# Side-chain replacements in a nanobody designed against a TetR-family regulator

Target, a TetR-family transcriptional regulator from Pseudovibrio: MSIAEILTAKGRAADLLSAARDAFLSQGYKKTSVSEIADASGISMAHIYNFYPSKIDLACAVVAAEVVKLVARLETATDPNASASARLSKFLLMEFEETYRLLELNQGLADCLQVLERKRPEDFEELFRLVRQPMHTILHSGNLAEEFDLREVSQVARNIHAATMKFRFPQLHSQEPYDIQRKECIGVIKLVLKGVERR

Starting nanobody (VHH, 116 residues): QVQLQESGGGLVQAGGSLRLSCAASGNISIIDKMGWYRQAPGKEREFVAGIRGGRTTYADSVKGRFTISRDNAKNTVYLQMNSLKPEDTAVYYCAARLRITFLYYWGQGTQVTVSS

Modelled complex:
Amino acid sequence: MSIAEILTAKGRAADLLSAARDAFLSQGYKKTSVSEIADASGISMAHIYNFYPSKIDLACAVVAAEVVKLVARLETATDPNASASARLSKFLLMEFEETYRLLELNQGLADCLQVLERKRPEDFEELFRLVRQPMHTILHSGNLAEEFDLREVSQVARNIHAATMKFRFPQLHSQEPYDIQRKECIGVIKLVLKGVERR
Amino acid sequence: QVQLQESGGGLVQAGGSLRLSCAASGNISIIDKMGWYRQAPGKEREFVAGIRGGRTTYADSVKGRFTISRDNAKNTVYLQMNSLKPEDTAVYYCAARLRITFLYYWGQGTQVTVSS
Repeated sequence: MSIAEILTAKGRAADLLSAARDAFLSQGYKKTSVSEIADASGISMAHIYNFYPSKIDLACAVVAAEVVKLVARLETATDPNASASARLSKFLLMEFEETYRLLELNQGLADCLQVLERKRPEDFEELFRLVRQPMHTILHSGNLAEEFDLREVSQVARNIHAATMKFRFPQLHSQEPYDIQRKECIGVIKLVLKGVERR
Repeated sequence: QVQLQESGGGLVQAGGSLRLSCAASGNISIIDKMGWYRQAPGKEREFVAGIRGGRTTYADSVKGRFTISRDNAKNTVYLQMNSLKPEDTAVYYCAARLRITFLYYWGQGTQVTVSS
């Protein structure tokens, strides 16, 4: 295979992922077929399977791409000159806001997330780990600045993420109105801050 | 930037055994799982076995007969195939999935033929 053929194949993977994203995020995992993605992308089903060997693998890649974009937005939402407490509070609130908006704007995303959790639970957990990474950075910086005195930063990040689980993709966990969930999210954030701030 | 090299295929009688190897090289730190797929002539490539962080998964058709394992020091994944049947005849491909993007890399494949 020539260099040009290799580069063309990688460009096709991006086109494939774009077509798959449009289909999965609009109509969900269950209503999307690989053949309709092939038609939309102009890539044969045989070639699609060279990039992603199954429908669920392709859906995982689409959701993973969305999570990477989400993480980037969460990282830019905090002021690096603010205190670690302010950055943590903002990060957790923005995680709620951004994941709520993602489910509102992408009517197929909820189905994709639910299918992924059932069929690929380890991949689903890895995606949560990616979202947690900016919080780990904030906690570590808080220790360095002596705003926090945490001995096991990674475990604290996991505990905070467990405590705030209801507020990630919140429509998956509760049918309560947005305003009620937001108020509760803010209340939980305040408890978290009291738990990590140096006294 | 990941290269996969399979070995160990061949011709074997039904009921026999084979051990496939797949050596990974290049930027192996970005691999989150490895596994084996197979493709018989005129059929779609199908999952056989996978390994991620010590956890293993198997297709129903090979459970109890095939075992996947990994030697981290050699960056090599093995597929021990026992009680082989003619329907196991296929080209076996090593696969590596990248962290984060979930993109797959494939080896060149190794032929396994099980005669009756």

The largely helical site on the target comprised the N-terminal segment, the stretch from Tyr49 to Val68, and a charged patch containing Arg120, Glu122 and Asp123. Residues are numbered sequentially along each chain, not by an antibody scheme. All structures and changes in binding described here were predicted, and none was measured.

## CDR3 and its target contacts

The first step changed binder Tyr104 to His in CDR3, and predicted binding was worse than that of the starting design. Both residues packed against target Pro53 and made a main-chain hydrogen bond with Phe51. Histidine added a further bond to the Phe51 backbone but lost tyrosine's packing and hydrogen bond with target Asp57, apparently a poor exchange.

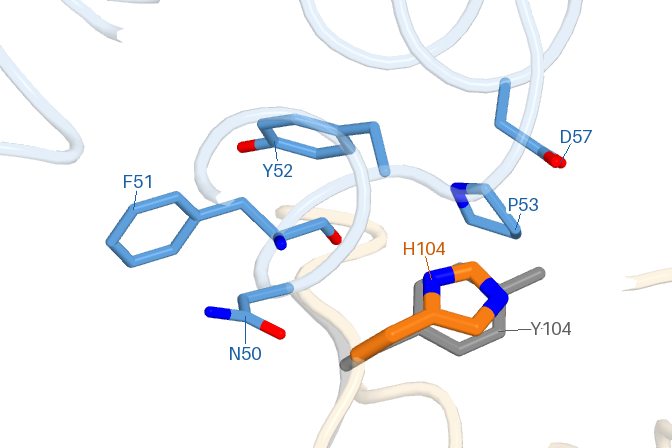
Tyr104 to His, with the old side chain gray, the new one orange, and target residues including Phe51, Pro53 and Asp57 blue. The close-ups each come from a single predicted structure, whose polar contacts are dashed; a bond that most other predictions lack is treated as absent in the text.

The binder bearing Arg97 to His, also in CDR3, was predicted to fall far below the starting design. Arginine had formed a salt bridge with target Asp123, whereas the variant could not be placed reliably. A shorter, mostly neutral histidine would be unlikely to preserve that bridge.

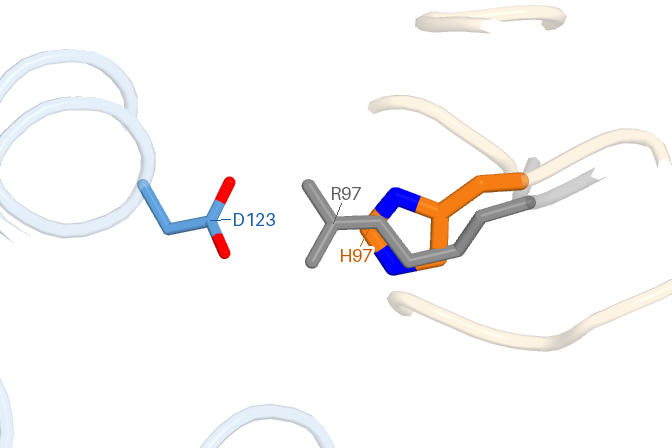
Arg97 to His, shown with target Asp123.

With Thr101 to Val in CDR3, the binder was a stronger predicted hit, and the replacement was carried forward. Threonine had only grazed target Tyr52 and Ala61. Valine, which has a methyl in place of the hydroxyl, packed against target Ile3, and binder Leu103 gained contact with target Lys10. The nonpolar side chain probably suited the hydrophobic face of the N-terminal helix.

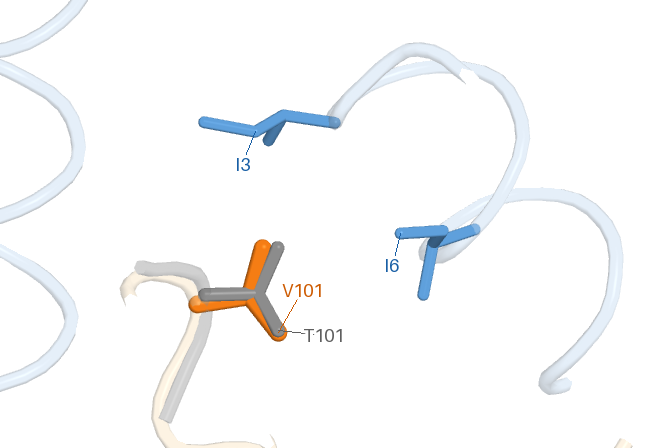
Thr101 to Val, shown with target Ile3 and Ile6.

Modelled binding for Leu103 to Thr in CDR3 was far worse than that of the best design so far. Leucine had rested against target Lys10, Phe51 and Tyr52, while threonine scarcely reached Tyr52. Binder Tyr104 also lost its main-chain bond to target Phe51, suggesting that the fit at position 103 helped align the adjacent backbone.

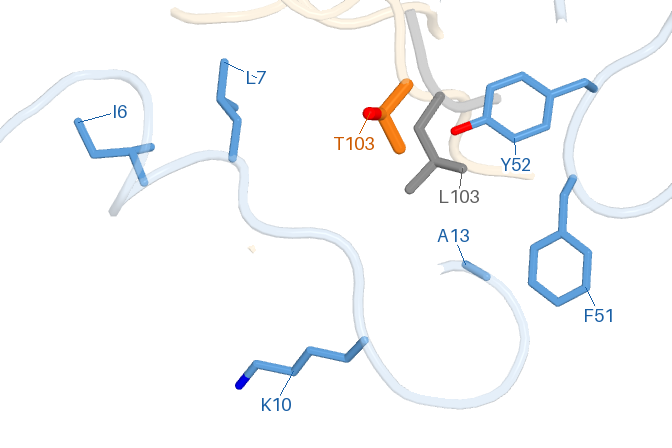
Leu103 to Thr, among target residues including Lys10, Phe51 and Tyr52.

The binder bearing Tyr105 to Asp, at the end of CDR3, was predicted to perform about like the best design so far, and tyrosine was retained. A marginal contact with target Lys10 became a salt bridge, and nearby packing was redistributed. The cost of desolvating the charges may have offset their attraction.

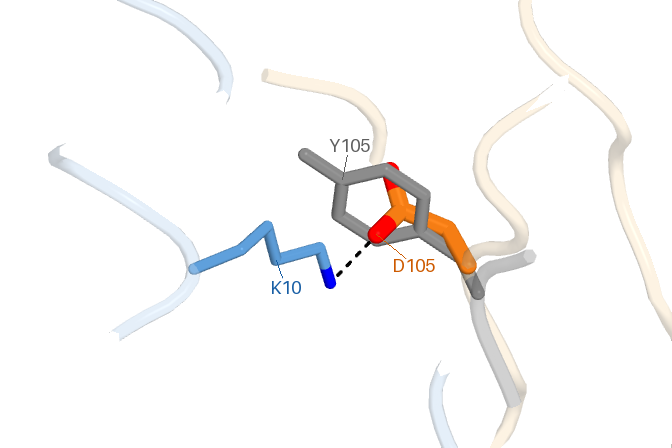
Tyr105 to Asp, shown with target Lys10.

With Phe102 to His and Leu103 to Asp together in CDR3, the binder was a far weaker predicted hit than the best design so far. Phenylalanine had lain against target Cys60, Ala64 and Asp123, and leucine against Lys10, Phe51 and Tyr52. No dependable complex emerged. Making both positions polar plausibly disrupted this packing, although their effects could not be separated.

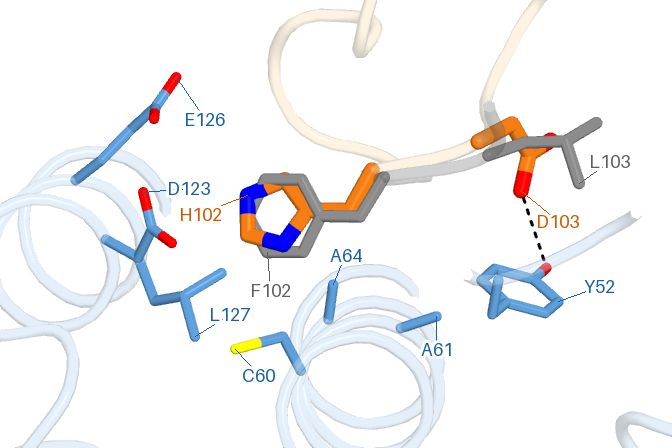
Phe102 to His and Leu103 to Asp, near target Tyr52, Cys60, Ala64 and Asp123.

Computed binding for Tyr104 to Asp combined with Tyr105 to Trp was far poorer than that of the best design so far, and the binding geometry was uncertain. Tyr104 had engaged target Phe51, Pro53 and Asp57, while Tyr105 only brushed Lys10. A carboxylate near Asp57 might have been repelled, but the bulky tryptophan could also have contributed.

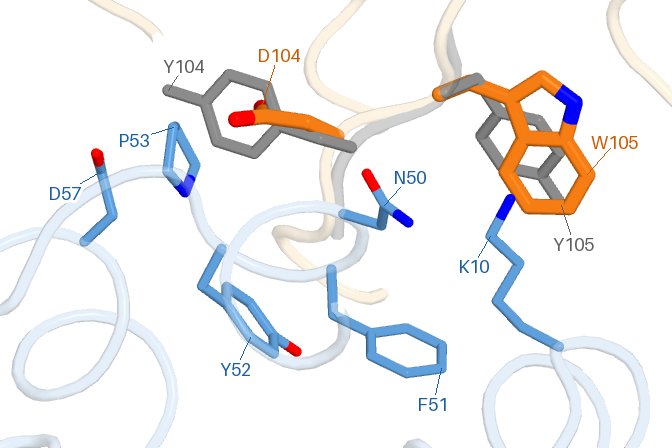
Tyr104 to Asp and Tyr105 to Trp, laid onto the earlier design's pose, near target Lys10, Phe51, Pro53 and Asp57.

The binder bearing Leu103 to Trp was predicted to underperform the best design so far by a wide margin. Tryptophan reached target Leu17 and hydrogen-bonded to Tyr52, but gave up leucine's contacts with Lys10 and Phe51. Binder Val101 lost target Ile3, and binder Tyr104 lost its main-chain bond to Phe51. Excess bulk seemed to unsettle the loop much as the small threonine had.

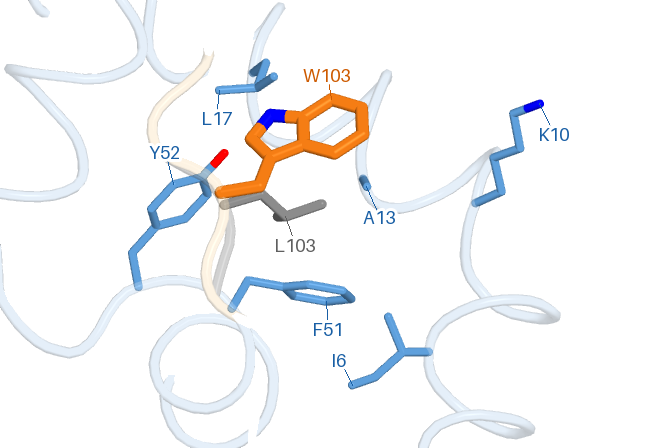
Leu103 to Trp, near target Lys10, Leu17, Phe51 and Tyr52.

## The charged patch and the neighboring helix

With Arg52 to Gln in CDR2, the binder was a stronger predicted hit than the best design so far, and glutamine was kept. Salt bridges to target Glu122 and Asp123 gave way to a hydrogen bond with Asp123, so the contacts alone did not explain the gain. A neutral amide may have been easier to accommodate at a patch already engaged by binder Arg55 and Arg97.

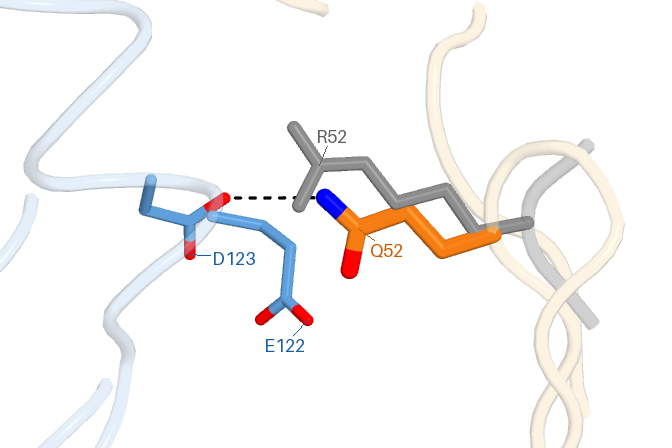
Arg52 to Gln, shown with target Glu122 and Asp123.

Predicted binding for Phe102 to Tyr together with Leu103 to Ile was better than that of the best design so far, and both CDR3 replacements were carried forward. Tyrosine kept the packing against target Cys60, Ala61, Ala64 and Asp123, though not Leu127, and isoleucine kept leucine's partners. Binder Val101 gained contact with target Leu7 and a backbone hydrogen bond to Tyr52. The loop may have seated better, but neither replacement could be credited alone.

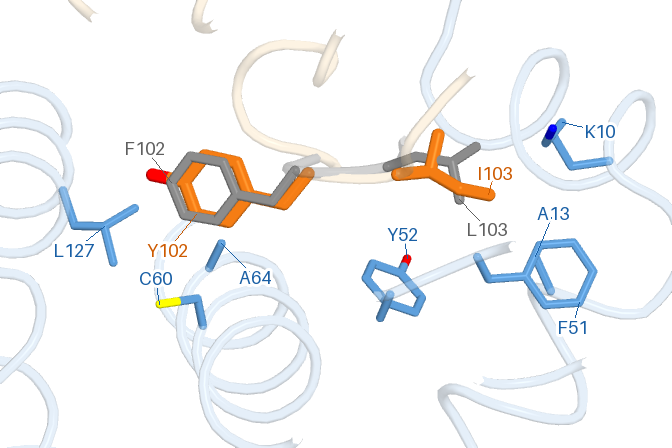
Phe102 to Tyr and Leu103 to Ile, near target Lys10, Phe51, Tyr52, Cys60 and Ala64.

The binder bearing Lys33 to Glu in CDR1 was predicted to fare far worse than the best design so far. Lysine had sat near the like-charged target Arg120, so reversing its charge might have seemed helpful, yet the variant had no well-defined placement. The contacts offered no explanation.

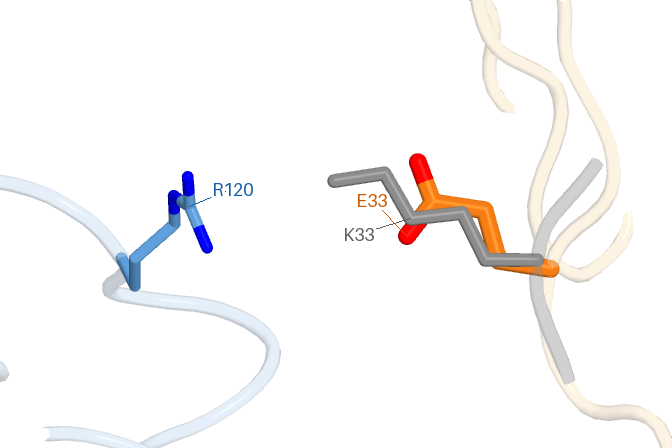
Lys33 to Glu, shown with target Arg120.

With Arg55 to Ile in CDR2, the predicted hit was comparable to the best design so far, and arginine stayed. Isoleucine preserved the packing against target Glu122 without the salt bridge, suggesting that this charge pair added little overall.

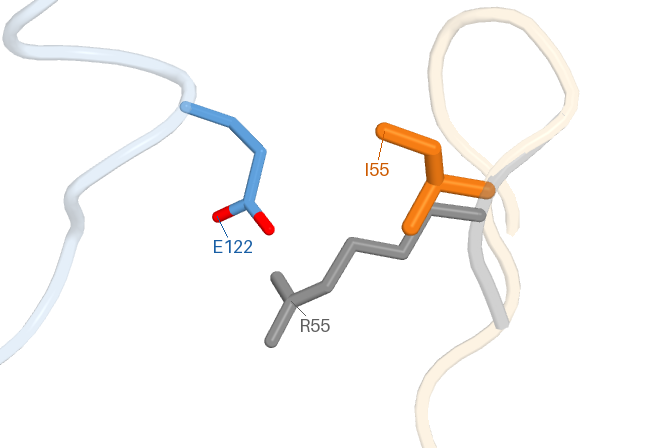
Arg55 to Ile, shown with target Glu122.

Modelled binding for Arg97 to Lys in CDR3 was far worse than that of the best design so far. Arginine had bridged to target Asp123 while lying near Arg120, and the lysine variant yielded no trustworthy complex. Since the charge was conserved, this step and the earlier histidine pointed to arginine's reach or its flat, hydrogen-bonding guanidinium group.

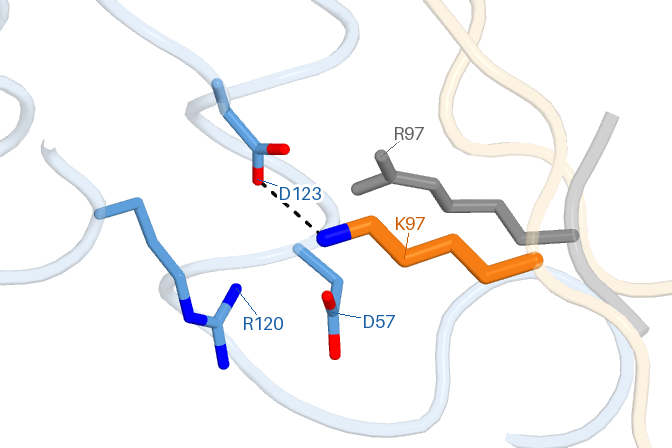
Arg97 to Lys, shown with target Asp57, Arg120 and Asp123.

## The surface from Phe51 to Ala64 and its border with Asp123

The binder bearing Tyr102 to Glu was predicted to trail far behind the best design so far. The ring had covered target Cys60, Ala61, Ala64 and Asp123, while the variant could not be positioned with confidence. Glutamate presumably matched the nonpolar residues poorly and brought negative charge toward Asp123.

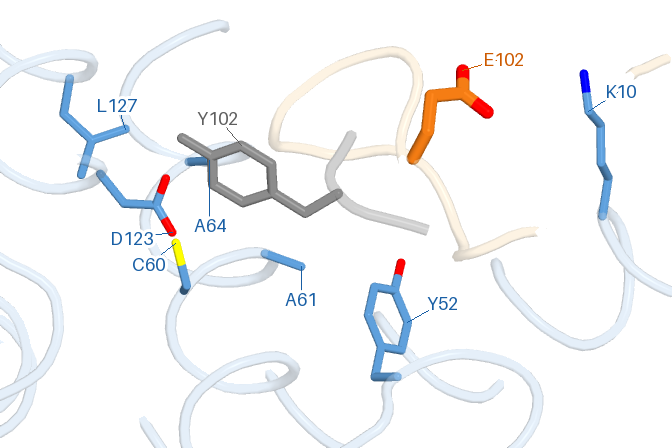
Tyr102 to Glu, near target Cys60, Ala61, Ala64 and Asp123.

With Tyr104 to Ile, the binder was a far weaker predicted hit than the best design so far. Isoleucine retained the main-chain bond with target Phe51 and the packing against Pro53, but lost the interactions with Asp57 and Lys10. The binder shifted, and its Val101 left target Ile3 and Ile6. As with histidine, failure to reach Asp57 probably mattered.

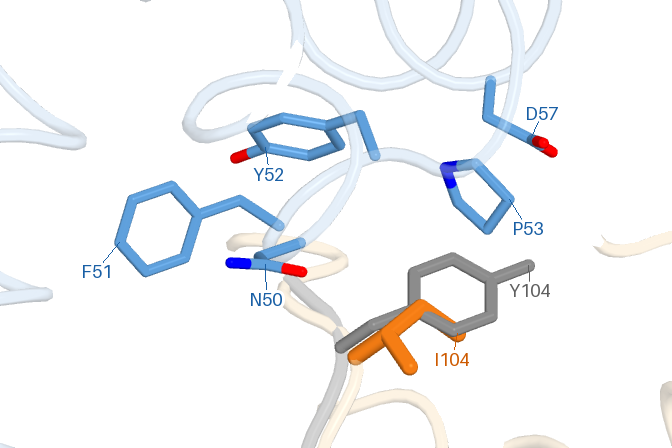
Tyr104 to Ile, near target Phe51, Pro53 and Asp57.

Computed binding for Arg97 to Asp combined with Tyr102 to Ile was far below that of the best design so far, with no reliable structure. The pair removed both a salt-bridge partner of target Asp123 and the ring lying over Cys60, Ala61 and Ala64. Either loss might have sufficed.

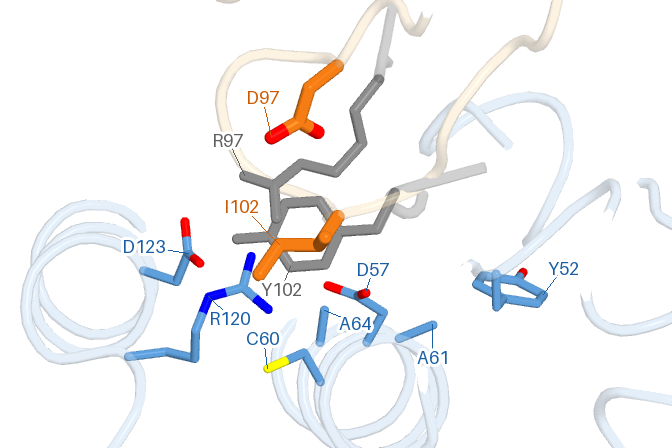
Arg97 to Asp and Tyr102 to Ile, near target Cys60, Ala64, Arg120 and Asp123.

The binder bearing Tyr102 to Lys was predicted to underperform the best design so far substantially. Lysine touched the same target residues as tyrosine and added salt bridges to Asp123 and Glu126. However, binder Gln52 lost its hydrogen bond to Asp123, and binder Arg55 its packing against target Glu122. The new charge pairs apparently could not make up for the missing ring and the disturbed CDR2 contacts.

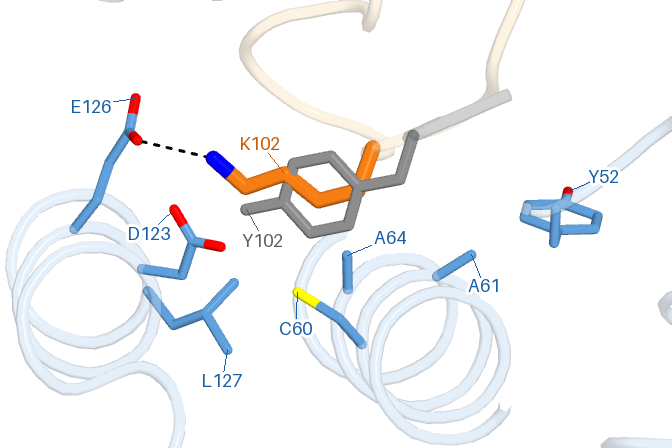
Tyr102 to Lys, near target Cys60, Ala64, Asp123 and Glu126.

With Gln52 to Trp in CDR2 and Tyr104 to Leu in CDR3, the binder was a much weaker predicted hit than the best design so far, and its placement was unresolved. The original side chains had hydrogen-bonded to target Asp123 and Asp57, respectively. Earlier steps made the loss of Tyr104 a plausible cause, but the effect of tryptophan was not isolated.

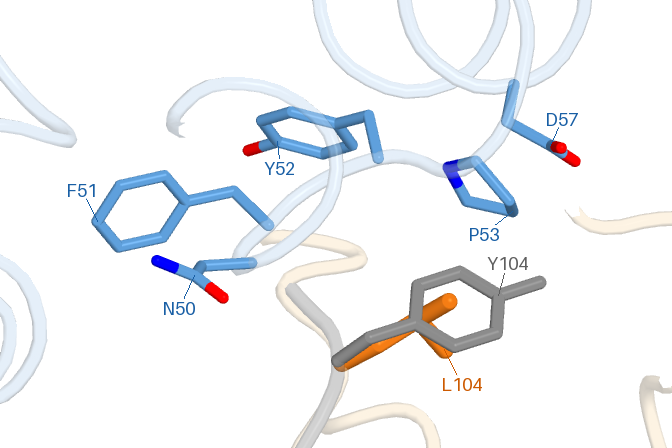
Tyr104 to Leu, near target Phe51, Pro53 and Asp57.

## The interface as a whole

The best design overall carried Arg52 to Gln, Thr101 to Val, Phe102 to Tyr and Leu103 to Ile. It was predicted to bind far better than the starting nanobody, with a confidently modelled interface.

Final sequence: QVQLQESGGGLVQAGGSLRLSCAASGNISIIDKMGWYRQAPGKEREFVAGIQGGRTTYADSVKGRFTISRDNAKNTVYLQMNSLKPEDTAVYYCAARLRIVYIYYWGQGTQVTVSS

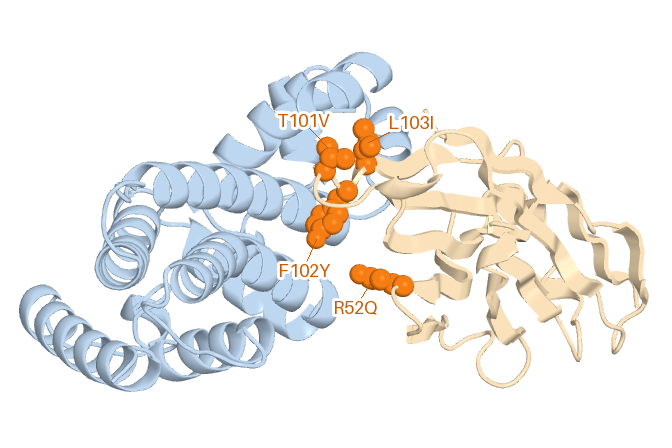
The final complex, with the target pale blue, the binder pale orange, and side chains that differ from the start as orange spheres.

The predictions favored a binder anchored by CDR3. They preferred nonpolar valine at position 101 against the target's N-terminal helix, an aromatic ring at 102 over target Cys60, Ala61 and Ala64, and leucine or isoleucine at 103 against target Lys10, Phe51 and Tyr52. They also favored tyrosine at 104, reaching target Asp57 while pairing its backbone with Phe51, and arginine at 97 for target Asp123. Outside CDR3, glutamine was preferred to arginine at 52, and lysine to glutamate at 33. Binder positions 55 and 105 each tolerated the replacement tested alone.

The predictions disfavored charge at 102, a small polar or very bulky side chain at 103, and every replacement tried at 97 or 104. Added salt bridges were a poor guide to predicted binding, which appeared to depend more on well-fitted packing that left the neighboring hydrogen bonds intact.